# Minibinder design against a Lin1244/Lin1753-like protein

The target is a bacterial Lin1244/Lin1753-like N-terminal domain-containing protein.

Target sequence: MSMINKGIPYFPTPANFFDEEIMELLEAKFGILSSYIVMRLLCKIYKEGYYISWGKEQSLIFVRKVGGGIKEEVMEKIIELLLEKEFFNKNIYEKYGVLTSEQIQKVWLEATVRRKIDFSKLPYLLEVRPGNGKQKGGTNKKDADIFKADAEVNPENEDISGQTKPNQNKLSSEEEETSNASFEIPGYAYNQTTHNVTGLLESLERHKVTDLKEKQAIMKLSDYGRKGTQIWRLFSNTTWGKIGAPGKYIIAALTNKQK

Starting binder: SMSLEELLEKIKEVMTKALEAKVNGEDSEEYVEELADLRVEFKEQASEEDNDISNFLLGLIVKLRSGEPIDAEEYIKKFEELVEKFKKRHS

Predicted starting complex, target first:
Amino acid sequence: MSMINKGIPYFPTPANFFDEEIMELLEAKFGILSSYIVMRLLCKIYKEGYYISWGKEQSLIFVRKVGGGIKEEVMEKIIELLLEKEFFNKNIYEKYGVLTSEQIQKVWLEATVRRKIDFSKLPYLLEVRPGNGKQKGGTNKKDADIFKADAEVNPENEDISGQTKPNQNKLSSEEEETSNASFEIPGYAYNQTTHNVTGLLESLERHKVTDLKEKQAIMKLSDYGRKGTQIWRLFSNTTWGKIGAPGKYIIAALTNKQK
Amino acid sequence: SMSLEELLEKIKEVMTKALEAKVNGEDSEEYVEELADLRVEFKEQASEEDNDISNFLLGLIVKLRSGEPIDAEEYIKKFEELVEKFKKRHS
Repeated sequence: MSMINKGIPYFPTPANFFDEEIMELLEAKFGILSSYIVMRLLCKIYKEGYYISWGKEQSLIFVRKVGGGIKEEVMEKIIELLLEKEFFNKNIYEKYGVLTSEQIQKVWLEATVRRKIDFSKLPYLLEVRPGNGKQKGGTNKKDADIFKADAEVNPENEDISGQTKPNQNKLSSEEEETSNASFEIPGYAYNQTTHNVTGLLESLERHKVTDLKEKQAIMKLSDYGRKGTQIWRLFSNTTWGKIGAPGKYIIAALTNKQK
Repeated sequence: SMSLEELLEKIKEVMTKALEAKVNGEDSEEYVEELADLRVEFKEQASEEDNDISNFLLGLIVKLRSGEPIDAEEYIKKFEELVEKFKKRHS
């Protein structure tokens, strides 16, 4: 069951890791320990899998373990720079409070490709792009279009509704905003290759499904927006202007098909 | 063992079977496992400039195991394009 929490014992590191512009910039701004901190973060991520939850509490614990007089404020600025320079995926972090990247995930997937893993249950998975081997640290990831065939997936499904991740992200306790994302959404549903949770929530709001019990039922019946299921045809094929109770209508339609 | 070009031909054969099984609602996992083994063999023999092929295959394996619908023709076309790039790279 919890195979998604298994780490890997080794990961490749580029021979020029410390010569990369981001590492040189970090060391110039925050001292030589900053690149060591990045290596410790990578070790922590791969030890746990391919992502870690990151917020105030995790940062405090991590800084204490690192030692060396690193202050929390400096750690926060290091993370901010790593996000700004796309060493970690900024969008996933802002939406879910998770540190990961396409490169980190590619390394993990490579190491685990022969394991019997239920890939439909992997959370926060980014699309694997063929890339010509030169992801210049730039943002040209969107030019790898092999996985755009199901173009209904919106890259900015990352409006902040994903606050269901670890509540301890740096946004503090007030960011425990439980509005549209307060449902108990399982981790596997955040996998962008299999699910579109954000699109489901947006569609429910667009069609004025505001009752929490109805939203929760629809979430469960649609397996939290799993792609290729009936919920998406229902949204596109229904004349909503004639529907007086859209939430009940959706529930009835999904229940009749699941018989 | 097979040459890189022989591996690419076998890879195309196996990925086509995996994609056909997936499109027909059949279990593709036996083919996906074979594809994963062939991918490792290709990666061991190939150079770093050929990682576009191994990364494409990794993405395909993940997609086949994800339960998502898949456009088999699009994947086959993209693989053929990558093989053409490979041939030009090594001609």

All structures and outcomes here come from comparing computed models of the complex, and none is measured.

## Helix 3 and the surface around target V113

With I61M, the binder is predicted to hold the target about as firmly as the starting design. Isoleucine and methionine at this helix 3 position both rest against target V113, which suggests that either nonpolar side chain will serve. The starting design remains the current lead.

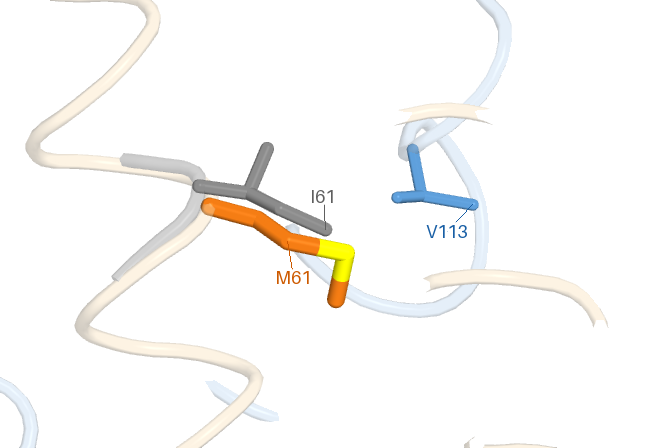
I61M beside target V113, with the old side chain in gray, the new one in orange and target residues in blue. Here and below, any dashes link polar atoms that lie close in one sampled model; a bond that most other predictions lack is treated as absent in the text.

The E33R+L58A mutant underperforms the current lead in the predictions and is dropped. In the lead, E33 on helix 2 forms a salt bridge with target K116, and L58 on helix 3 lies against target L109 and V113. The mutant cannot be placed reliably on the target. Arginine could repel K116 and alanine could leave a gap in the hydrophobic contact, but the effects of the two swaps cannot be separated.

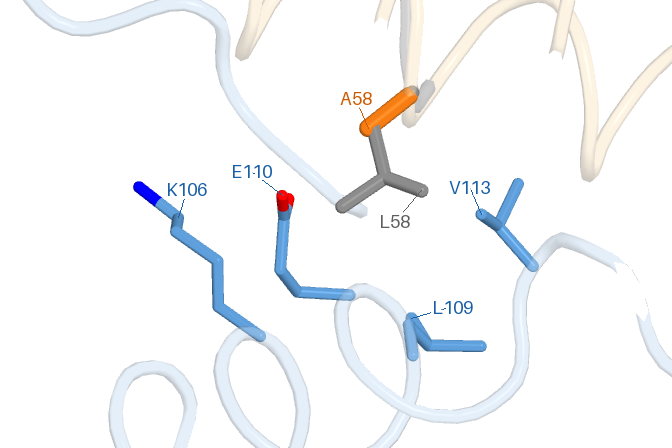
L58A laid onto the earlier design's pose, with target K106, L109, E110 and V113.

With V62F, the modelled binder appears to bind far less tightly than the current lead. V62 on helix 3 nestles against target L109 and F119, whereas the phenylalanine mutant finds no convincing binding position. Both residues are hydrophobic, so the likely problem is a ring too bulky for the space. Valine stays.

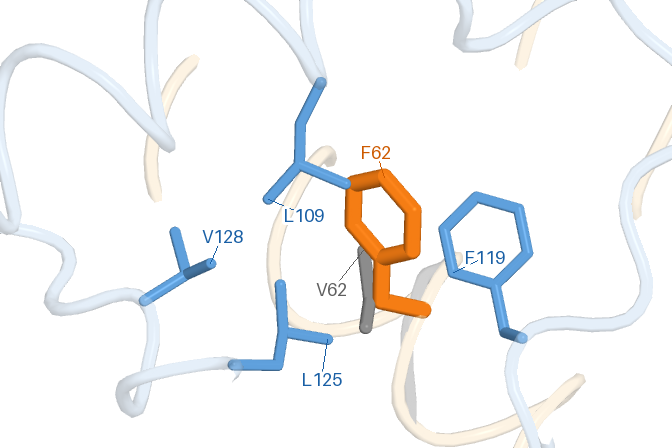
V62F laid onto the earlier design's pose, with target L109, F119, L125 and V128.

L58F is predicted to reduce affinity sharply relative to the current lead. Leucine's fit against target L109 and V113 gives way to a complex whose arrangement is uncertain. A flat, rigid ring probably cannot follow this surface as the smaller, branched side chain does, and L58 is retained.

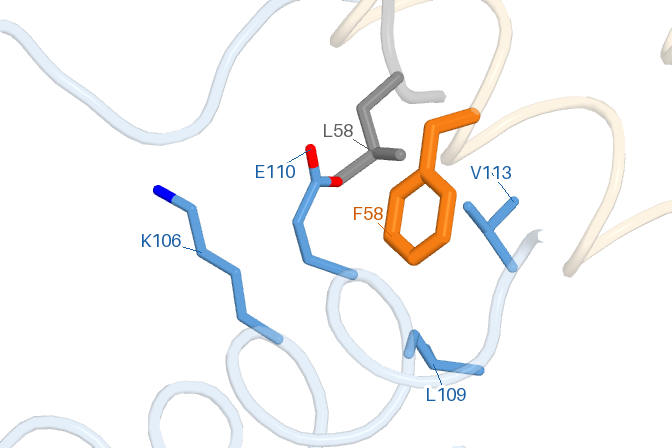
L58F with target K106, L109, E110 and V113.

Predicted binding by the K63G mutant resembles that of the current lead. Neither lysine nor glycine at this helix 3 position keeps a steady contact with the target. The binder docks differently, but the lysine seems to contribute little in this design. The swap is not kept.

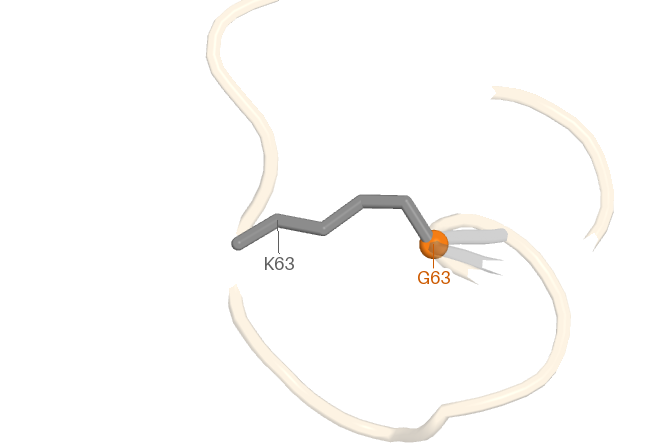
K63G, with the old binder laid onto the new pose and no target residue near enough to draw.

With K63V, the binder is expected to hold the target about as firmly as the current lead. It again docks differently, and valine grazes target V113 where lysine had no regular partner. That faint contact brings no evident benefit, and the lead is unchanged.

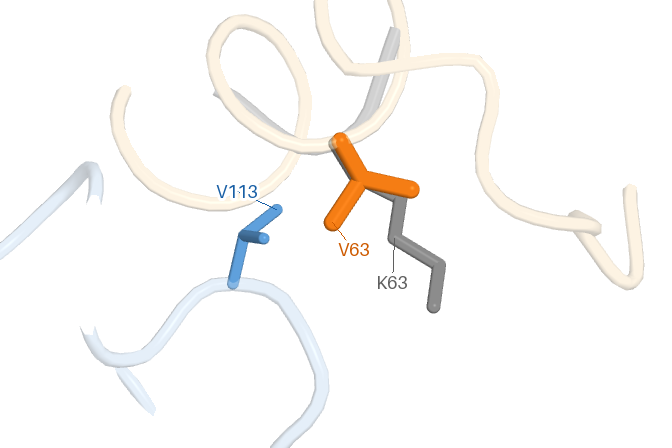
K63V near target V113, with the old binder laid onto the new pose.

## The start of helix 3 and the loop after it

The N51E mutant outperforms the current lead in the predictions and replaces it. N51, early in helix 3, only brushes target P130, while glutamate forms a salt bridge with target K106 and lies against target G133. Binder N55 also gains a hydrogen bond to K106, and binder V23 meets target R233. The longer, negatively charged side chain plausibly helps by reaching the lysine's positive charge.

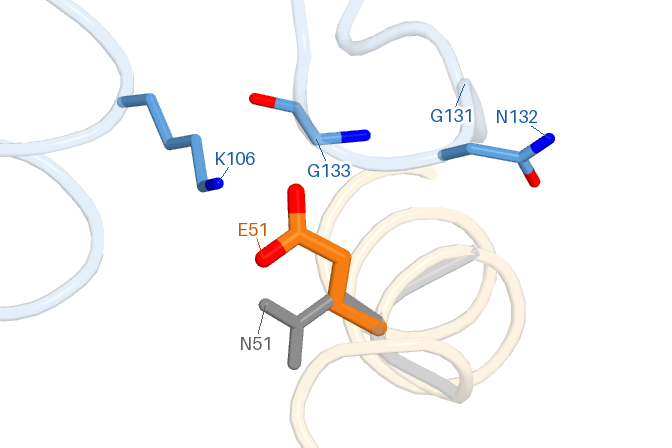
N51E with target K106, G131, N132 and G133, the old binder laid onto the new pose.

With G67N, the modelled binder appears to bind less tightly than the current lead, so the swap is set aside. The backbone of G67, in the loop after helix 3, hydrogen-bonds to target R206, whereas asparagine only skims target S120. The binder shifts, losing the V23 contact with target R233 and the backbone hydrogen bonds from N24 to target G228 and from G25 to target N196. Glycine's flexibility may suit the way this lead sits on the target.

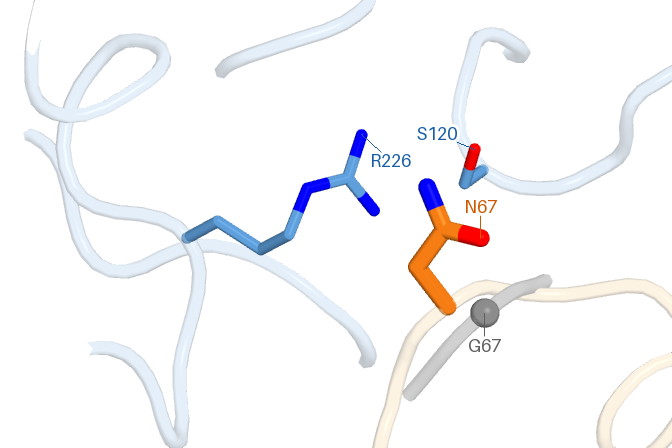
G67N with target S120 and R226, the old binder laid onto the new pose.

N55S is computed to be strongly affinity-reducing against the current lead. N55 on helix 3 hydrogen-bonds to target K106 and to the backbone of target P130, and also rests on that proline. With serine, no dependable binding arrangement emerges. Serine is polar too, but is probably too short to span these partners, so asparagine stays.

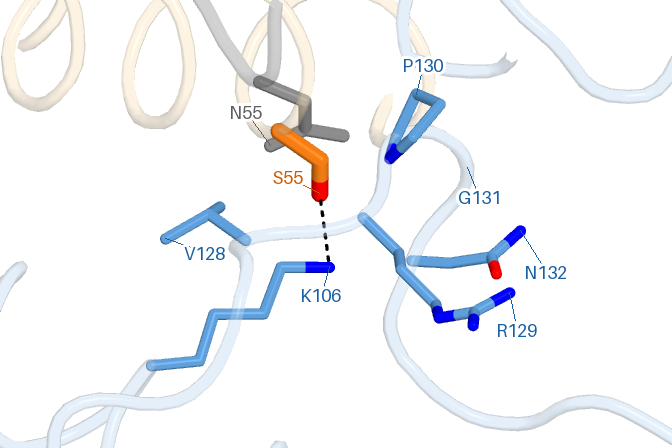
N55S with target K106 and the stretch from V128 to N132.

Modelled binding by the P69K mutant is similar to that of the current lead, and the swap is not adopted. The loop proline leans on target H207, while lysine finds no lasting partner. The binder shifts, and its V23, N24 and G25 lose their contacts with target R233, G228 and N196. Those contacts therefore look dispensable, and their loss alone is unlikely to explain the G67N result.

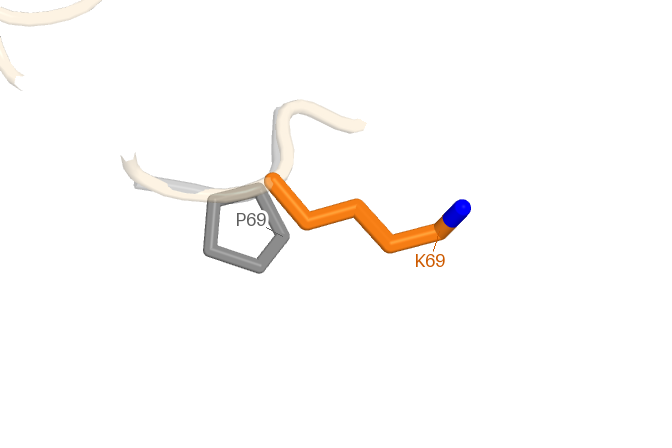
P69K, with the old binder laid onto the new pose and no target residue near enough to draw.

## Helix 2, the loop and its flanking helices

With R39Y+E68V, the binder is predicted to hold the target far more firmly than the current lead, and both swaps are carried forward alongside N51E. On helix 2, arginine's salt bridge with target E110 gives way to tyrosine packing against target V113. In the loop, a glutamate that hardly reaches target R206 becomes a valine seated on target T194.

The binder shifts, bringing its K43 against target E110 and its P69 against target G228, while giving up the contacts made by V23, N24 and G25. Both swaps trade a charge for a largely nonpolar contact, which may explain the gain, but neither can be credited alone.

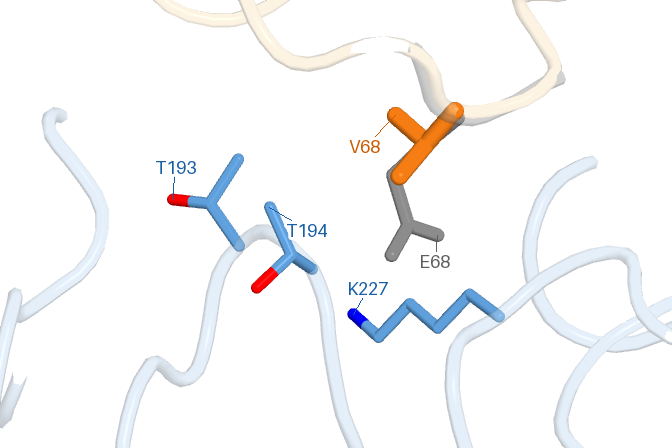
E68V with target T193, T194 and K227, the old binder laid onto the new pose.

Assessed on this new background, G67N outperforms the current lead in the predictions and is kept. Here glycine has no steady target contact, while the asparagine's backbone hydrogen-bonds to target R226. Nearby, binder R65 gains hydrogen bonds to the backbones of target R115 and F119. Binder L58 loses touch with target V128, and binder K63 comes close to the like charge of target K227.

The same swap was unfavorable earlier. One plausible reading is that the repositioned loop no longer has a bond to target R206 to lose and can now gain backbone bonds instead.

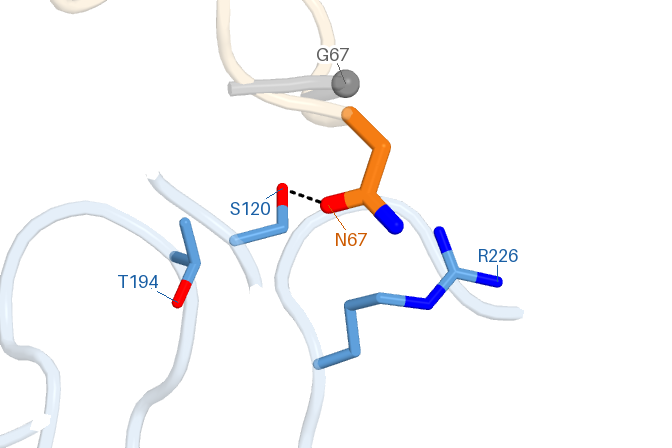
G67N with target S120, T194 and R226.

With V40T+E74A, the modelled binder appears to bind less tightly than the current lead, and neither swap is kept. On helix 2, threonine lies against target R114 as valine does. On helix 4, alanine loses glutamate's glancing contact with target I146. The binder shifts, parting its K63 from target T193 and K227 and its V68 from target T194. That lost packing may matter, but the small local changes do not show which swap is responsible.

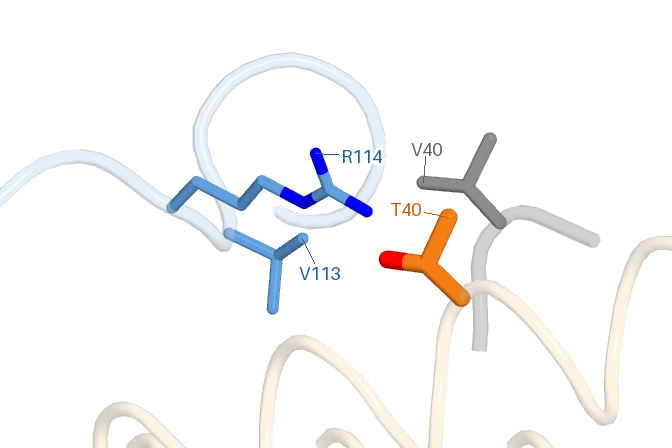
V40T with target V113 and R114.

K63H is predicted to lower affinity greatly relative to the current lead and is rejected. In this lead, K63 rests against target T193 despite sitting near positively charged target K227. Histidine makes no steady contact, and the binder docks differently. Glycine and valine were tolerated when K63 had no partner, so the position may have become important once it met T193, though a problem specific to histidine is also possible.

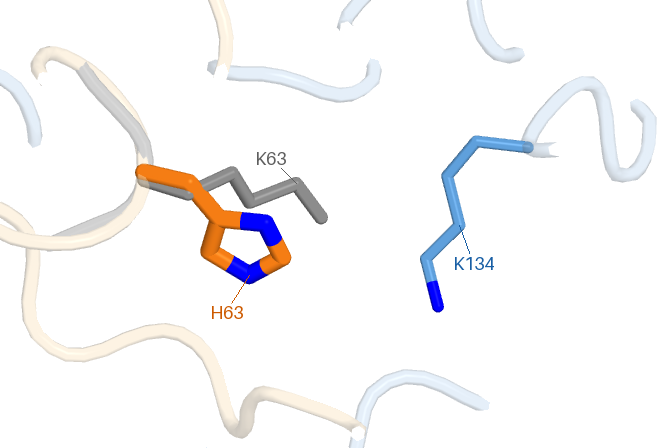
K63H near target K134, with the old binder laid onto the new pose.

## The whole interface

The best design overall carries R39Y+N51E+G67N+E68V. It is predicted to bind far better than the starting design, and its interface is modelled with confidence.

Final binder: SMSLEELLEKIKEVMTKALEAKVNGEDSEEYVEELADLYVEFKEQASEEDEDISNFLLGLIVKLRSNVPIDAEEYIKKFEELVEKFKKRHS

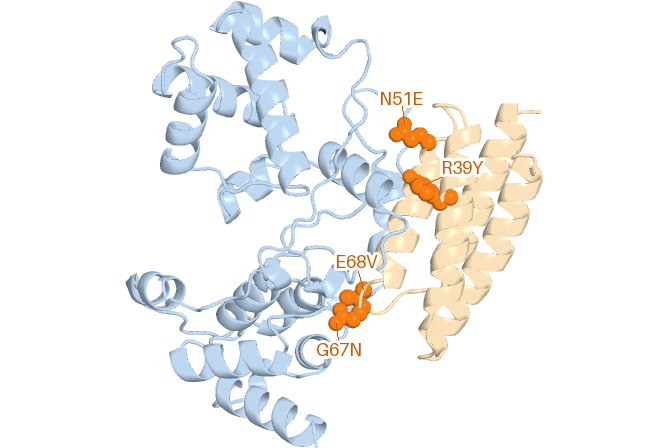
The final complex, with the target in pale blue, the binder in pale orange and the side chains that differ from the start as orange spheres.

The predictions favor modestly sized aliphatic side chains against target L109 and F119: leucine at binder position 58 and valine at 62. Binder position 61 accepts isoleucine or methionine against target V113. Early in helix 3, they favor glutamate at 51 to pair with target K106, and asparagine at 55 to reach both K106 and target P130.

Binder Y39 and V68 are favored as a pair, facing target V113 and T194. With those in place, the predictions prefer asparagine at 67 and lysine over histidine at 63. Binder R65 bonds to the target's backbone, and binder E33, D37 and K78 form salt bridges with target K116, R114 and D143, though none of these four is tested alone.

The predictions argue against phenylalanine at binder position 58 or 62, serine at 55, and the combinations E33R+L58A and V40T+E74A. Swaps at 63 and 67 are worth reassessing whenever the binder moves on the target, because their partners change with it.